Scientist: The target is a DUF2922 domain-containing protein from Selenomonas: MKTLKMVFTLEAGGNITYSLNDPKEGLTRKEVTDVMQTMLDKKAVESAGEIATAIKDAYIYDASRLELE

The starting nanobody, numbered sequentially along its chain, is: DVQLVESGGGLVQPGGSLRLSCAASGRTISDYAMGWFRQAPGKEREFVVAITWSGGTMDAVSLEGRFTISRDNAKNTVYLQINSLRPEDTAVYYCASSLRPDSLLLALRELYAYWGQGTLVTVSS

Predicted structure:
Amino acid sequence: MKTLKMVFTLEAGGNITYSLNDPKEGLTRKEVTDVMQTMLDKKAVESAGEIATAIKDAYIYDASRLELE
Amino acid sequence: DVQLVESGGGLVQPGGSLRLSCAASGRTISDYAMGWFRQAPGKEREFVVAITWSGGTMDAVSLEGRFTISRDNAKNTVYLQINSLRPEDTAVYYCASSLRPDSLLLALRELYAYWGQGTLVTVSS
């Protein structure tokens, strides 16, 4: 299963991460970081009253289950 | 007219579970993104979880997977399953429907054109 991870840096130095499961195929880094920048510009990313100030990382996490027996 | 009606809120103890429902009329929910937001007293309305028109879901990792969105297209209804409830989950929960069918901006309140009236979830301490 593929999951898009969007990681932001908070003002005090911690992180907040959003996960999108089953992202569309063919997502590019530019598409994702443009969205993340829009979220920052709109101050839409916060945790416990602390606002995100920067993009830290964006990546696809791809994991699968191994069959047993 | 697009209407979203939330239900299923109530008083629960820490560690409990609730399933919220959002019945939609005036649009077919599978054509849009649907989201859940919540607002605790004195705070801004914050993103909880969303589902895209194609069925992908987004959540904040800080919620530790405790919030799961699903939908039943035949009933035109979206659900929020909340597990392992904590006192800090106390809030009014809002269902919302997007203006456009596809976007990665699912956590952005401005994506959503239609909102329900909310259902109160109270987690006793």

Colleague: All the structures and outcomes here come from computation, and none has been measured.

Scientist: In the first step, do leucine in place of the binder's Gly56 and glutamine in place of its Leu108 help or hurt?

Colleague: They hurt predicted binding. Gly56, in CDR2, only grazes target Leu20, Asn21 and Asp22, while Leu108, in CDR3, rests against target Lys42 and Ala44. The variant has no reliable pose, and neither mutation can be singled out.

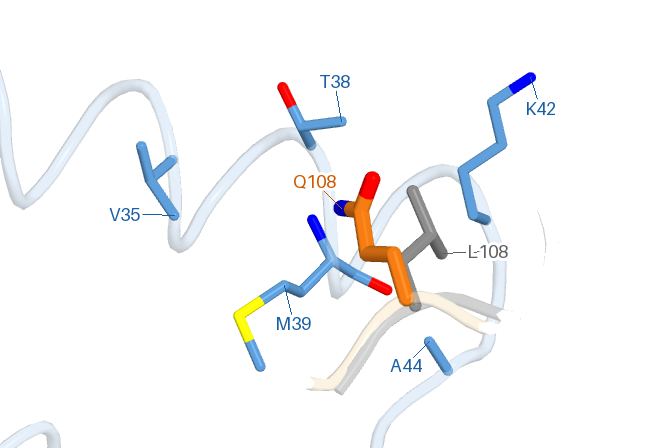
Glutamine in place of Leu108, overlaid on the template's pose near target Lys42 and Ala44, with the old side chain gray, the new orange and target residues blue. In every panel, a dashed line is a polar contact in that particular model; the text goes by what most predictions agree on, which may be fewer bonds.

Scientist: Does aspartate in place of Leu108 reduce binding?

Colleague: No, predicted binding holds. Asp108 forms a salt bridge with target Lys42 and still touches Ala44. The charge pairing may just offset the lost hydrophobic surface. The starting design remains the template.

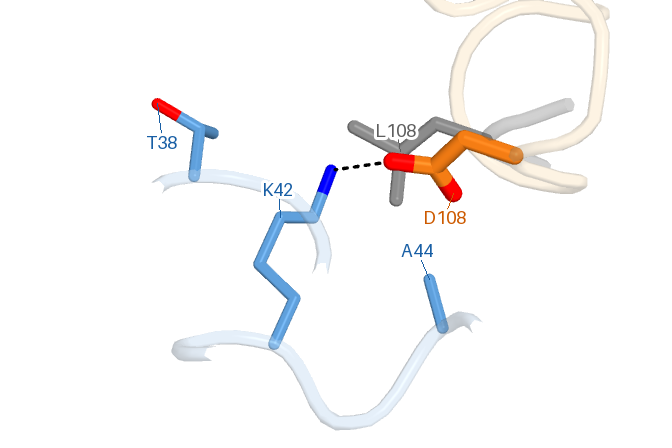
Aspartate in place of Leu108, with target Thr38, Lys42 and Ala44.

Scientist: Is the effect of phenylalanine in place of Gly56, with leucine in place of Thr57, positive, negative or null?

Colleague: Negative, as modelled. Thr57 hydrogen-bonds to target Asn21, both backbone to backbone and through a further bond. Leucine lacks threonine's hydroxyl, but with two mutations and no dependable pose, the cause stays open.

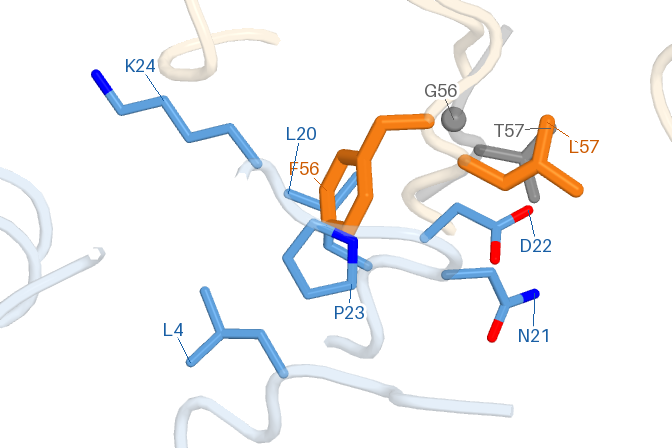
Phenylalanine and leucine in place of Gly56 and Thr57, overlaid on the template's pose near target Asn21 and Asp22.

Scientist: With phenylalanine in place of Gly56 and arginine in place of Leu105, would it bind better or worse than the template?

Colleague: Worse, the prediction says. Leu105 in CDR3 lies against Val35 and Thr38 on the target's helix, where a charge may be unwelcome. The variant can't be placed with confidence, though, and either mutation could be responsible.

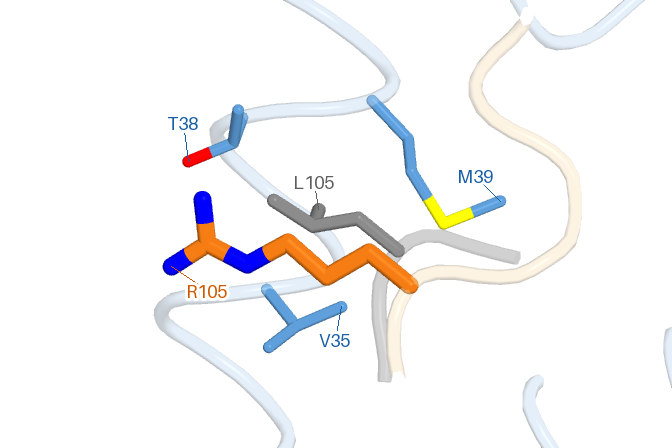
Arginine in place of Leu105, overlaid on the template's pose near target Val35, Thr38 and Met39.

Scientist: Does tyrosine in place of Leu108 help or hurt?

Colleague: It helps predicted binding. Tyr108 keeps target Lys42 and Ala44 as partners, and its ring plausibly covers them more broadly. Binder Leu105 shifts from target Thr38 to Met39, Leu104 reaches target Leu27, and Met58 reaches target Tyr18. This becomes the template.

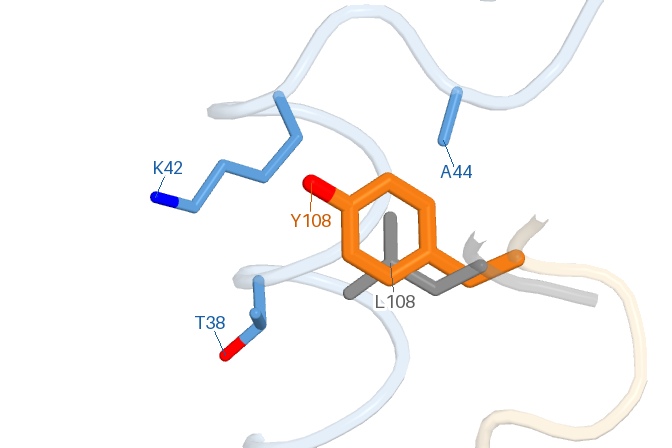
Tyrosine in place of Leu108, with target Thr38, Lys42 and Ala44.

Scientist: Does phenylalanine in place of Gly56, by itself, reduce binding?

Colleague: Yes, predicted binding drops sharply, and no trustworthy pose emerges. Glycine only brushes target Asn21, so there is little contact to lose. Perhaps a rigid, nonpolar ring fits badly beside this polar stretch.

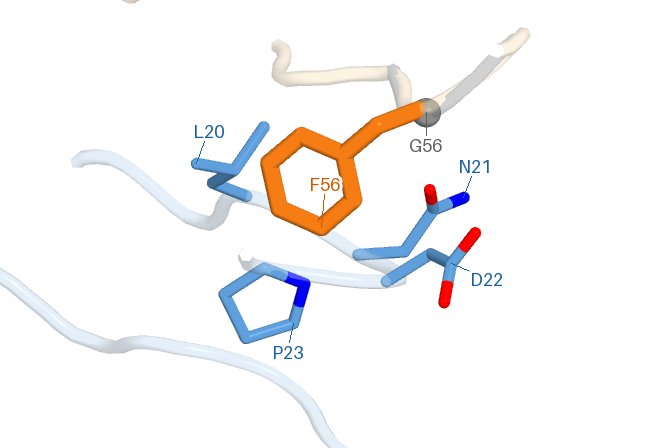
Phenylalanine in place of Gly56, overlaid on the template's pose near target Asn21 and Asp22.

Scientist: Is the effect of methionine in place of Leu104 positive, negative or null?

Colleague: The computed effect is negative. Leu104 in CDR3 nestles against target Leu27, Val32 and Val35, whereas the methionine variant's pose is uncertain. Both side chains are hydrophobic, so leucine's compact, branched shape may be what matters.

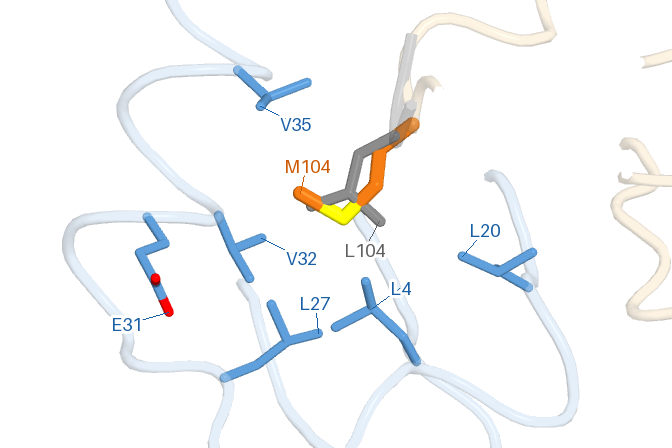
Methionine in place of Leu104, with target Leu27, Val32 and Val35.

Scientist: Would lysine in place of Tyr108 bind better or worse than the template?

Colleague: It is predicted to bind far worse, with no settled pose. The ring lying against target Lys42 and Ala44 is gone, and a positive charge would probably repel Lys42. That fits with aspartate being tolerated here.

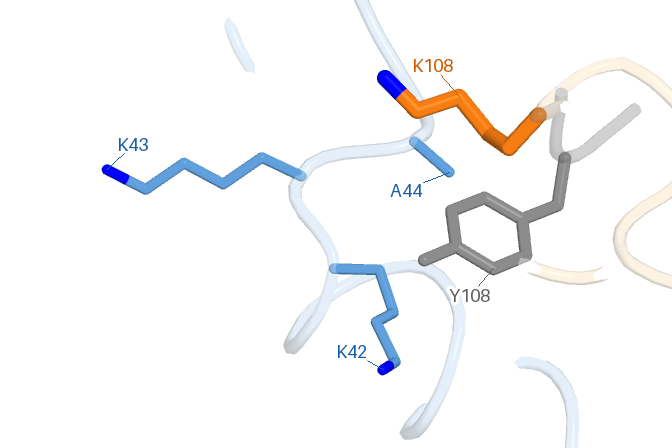
Lysine in place of Tyr108, with target Lys42, Lys43 and Ala44.

Scientist: Does tyrosine in place of Leu105 help or hurt?

Colleague: It helps greatly in the prediction. Leucine touches target Val35 and Met39, and tyrosine spans these plus Thr38, suggesting that a broad ring covers this helix face better. Binder Tyr108 also reaches target Met39, and binder framework residue Glu46 hydrogen-bonds to the backbone of target Ala48. This is the new template.

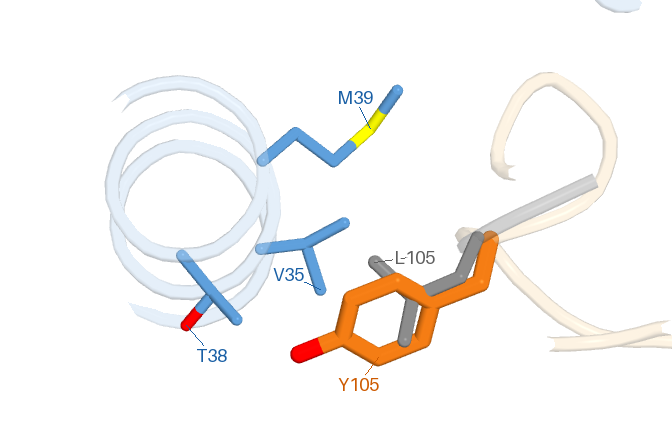
Tyrosine in place of Leu105, with target Val35, Thr38 and Met39.

Scientist: Do leucine in place of Tyr108 and aspartate in place of Glu110 reduce binding?

Colleague: Yes, they reduce predicted binding. Asp110 forms a salt bridge with target Lys42, where glutamate has no steady contact. But Leu108 keeps target Met39 and Lys42 while losing Ala44. Binder Glu46 also loses its bond to Ala48 and sits near the target's own Glu46, a like charge. The mutations aren't separated here, though the result agrees with the earlier preference for tyrosine at 108.

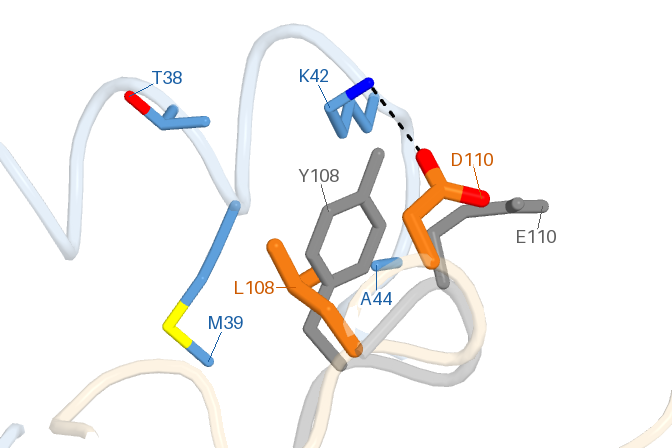
Leucine and aspartate in place of Tyr108 and Glu110, with target Met39, Lys42 and Ala44.

Scientist: Is the effect of aspartate in place of Gly56, with phenylalanine in place of Leu104, positive, negative or null?

Colleague: Strongly negative in the prediction, with no credible pose. Phenylalanine might crowd leucine's spot among target Leu27, Val32 and Val35. Aspartate, unlike the glycine skimming target Asn21, might repel neighbouring Asp22. Either or both could be at work.

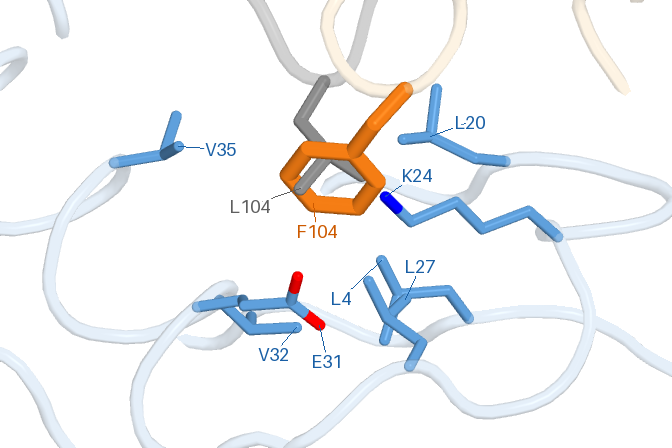
Phenylalanine in place of Leu104, with target Leu27, Val32 and Val35.

Scientist: With valine in place of Met58 and glutamine in place of Asp59, would it bind better or worse than the template?

Colleague: Much worse, as computed, and the pose is unresolved. In CDR2, Met58 lies against target Tyr18 and Leu20, while Asp59 pairs its backbone with target Ser19. Valine may be too short to reach methionine's partners, but its effect isn't isolated.

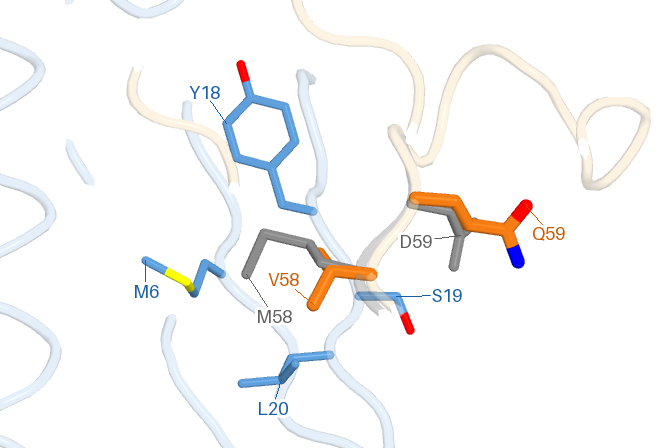
Valine and glutamine in place of Met58 and Asp59, overlaid on the template's pose near target Tyr18, Ser19 and Leu20.

Scientist: Does asparagine in place of Thr57 help or hurt?

Colleague: Neither, according to the prediction. The backbone pairing with target Asn21 survives, and the further hydrogen bond now comes from the binder's backbone. Either small polar residue seems to serve, and the template keeps threonine.

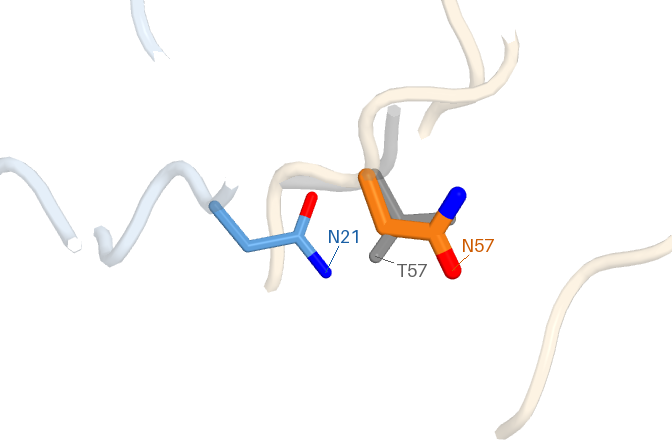
Asparagine in place of Thr57, with target Asn21.

Scientist: Do glutamine in place of Gly56 and leucine in place of Asp59 reduce binding?

Colleague: No, they increase predicted binding. Where glycine hardly meets the target, Gln56 hydrogen-bonds to the backbone of Asn21 and Asp22. Leu59 retains the backbone pairing with target Ser19. Binder Thr57 adds a backbone bond to Asn21, Val61 reaches target Ser19, and Ser103 reaches target Leu20. So position 56 has room for a side chain, perhaps a flexible, polar one in particular. The credit belongs to the pair, and both enter the template.

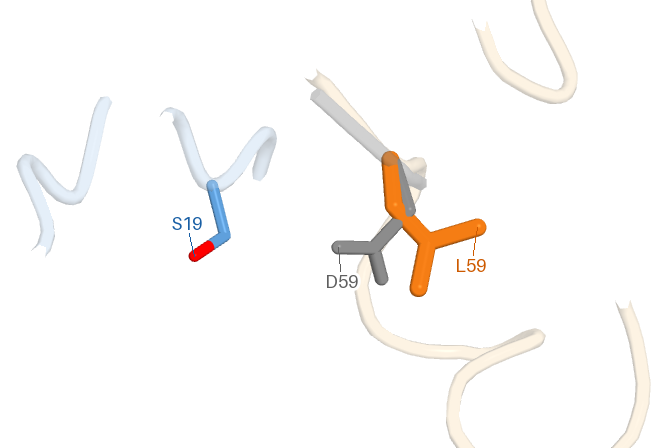
Leucine in place of Asp59, with target Ser19.

Scientist: Is the effect of serine in place of Tyr108 positive, negative or null?

Colleague: Negative for predicted affinity. Tyrosine now covers target Thr38, Met39, Lys42 and Ala44, while serine reaches only Met39. Binder Glu110 comes against Lys42, but that apparently can't make up for the missing ring.

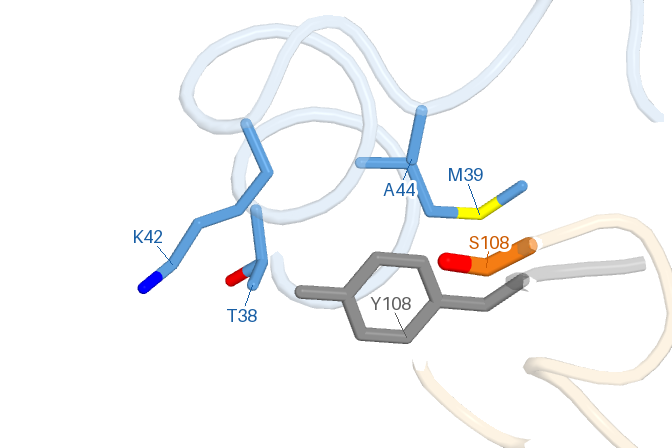
Serine in place of Tyr108, with target Thr38, Met39, Lys42 and Ala44.

Scientist: Would proline in place of Leu99 bind better or worse than the template?

Colleague: Neither; predicted binding is about the same. This CDR3 position makes no lasting target contact with either residue. Binder Leu104 slips off target Val32 at no evident cost, and the template keeps Leu99.

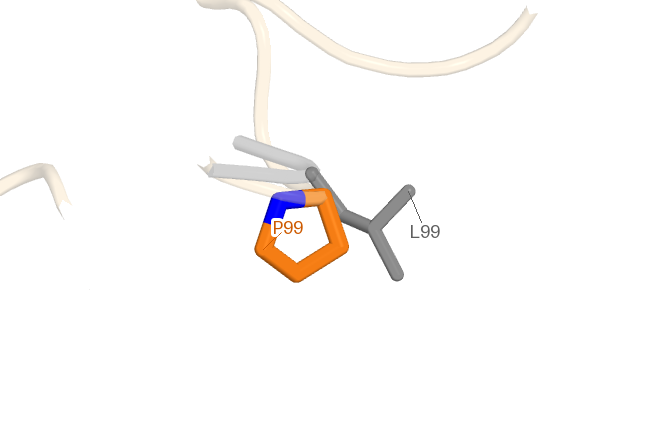
Proline in place of Leu99, with no target residue near enough to draw.

Scientist: Which design comes out best overall?

Colleague: The one carrying Gln56, Leu59, Tyr105 and Tyr108. It is predicted to bind far better than the start, and its interface is modelled with confidence: DVQLVESGGGLVQPGGSLRLSCAASGRTISDYAMGWFRQAPGKEREFVVAITWSGQTMLAVSLEGRFTISRDNAKNTVYLQINSLRPEDTAVYYCASSLRPDSLYLAYRELYAYWGQGTLVTVSS

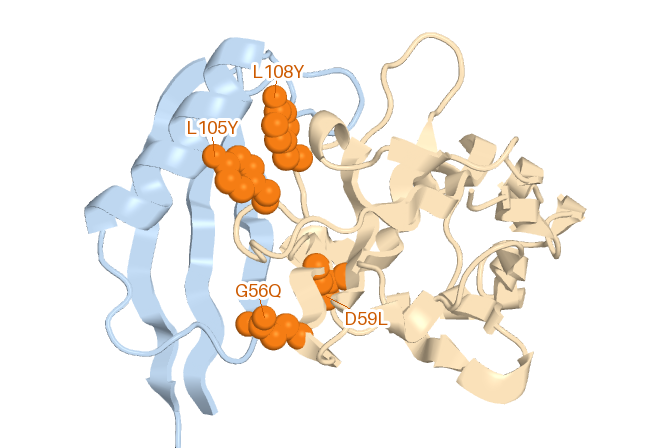
The whole final complex, with the target pale blue, the binder pale orange and the side chains that differ from the start as orange spheres.

Scientist: What does this target want from a binder?

Colleague: The predictions favor gripping it in two places. Along the target's strand, binder residues 57, 59 and 61 pair backbones with Asn21, Ser19 and Thr17, while binder Phe47, Met58, Ala60 and Ala107 gather around target Tyr18. A small polar residue suits 57, and glutamine at 56 is favored together with leucine at 59.

Along the target's helix, they favor hydrophobic cover from CDR3: leucine at 104 against Leu27, Val32 and Val35, tyrosine at 105 over Val35 and Thr38, and tyrosine at 108 across Thr38, Met39, Lys42 and Ala44. Salt bridges to Lys42 form, but neither variant with one comes out ahead.

They disfavor phenylalanine at 56, methionine at 104, and lysine or serine at 108. Arginine at 105, phenylalanine at 104 and valine at 58 also warrant caution, though each appears only alongside another mutation.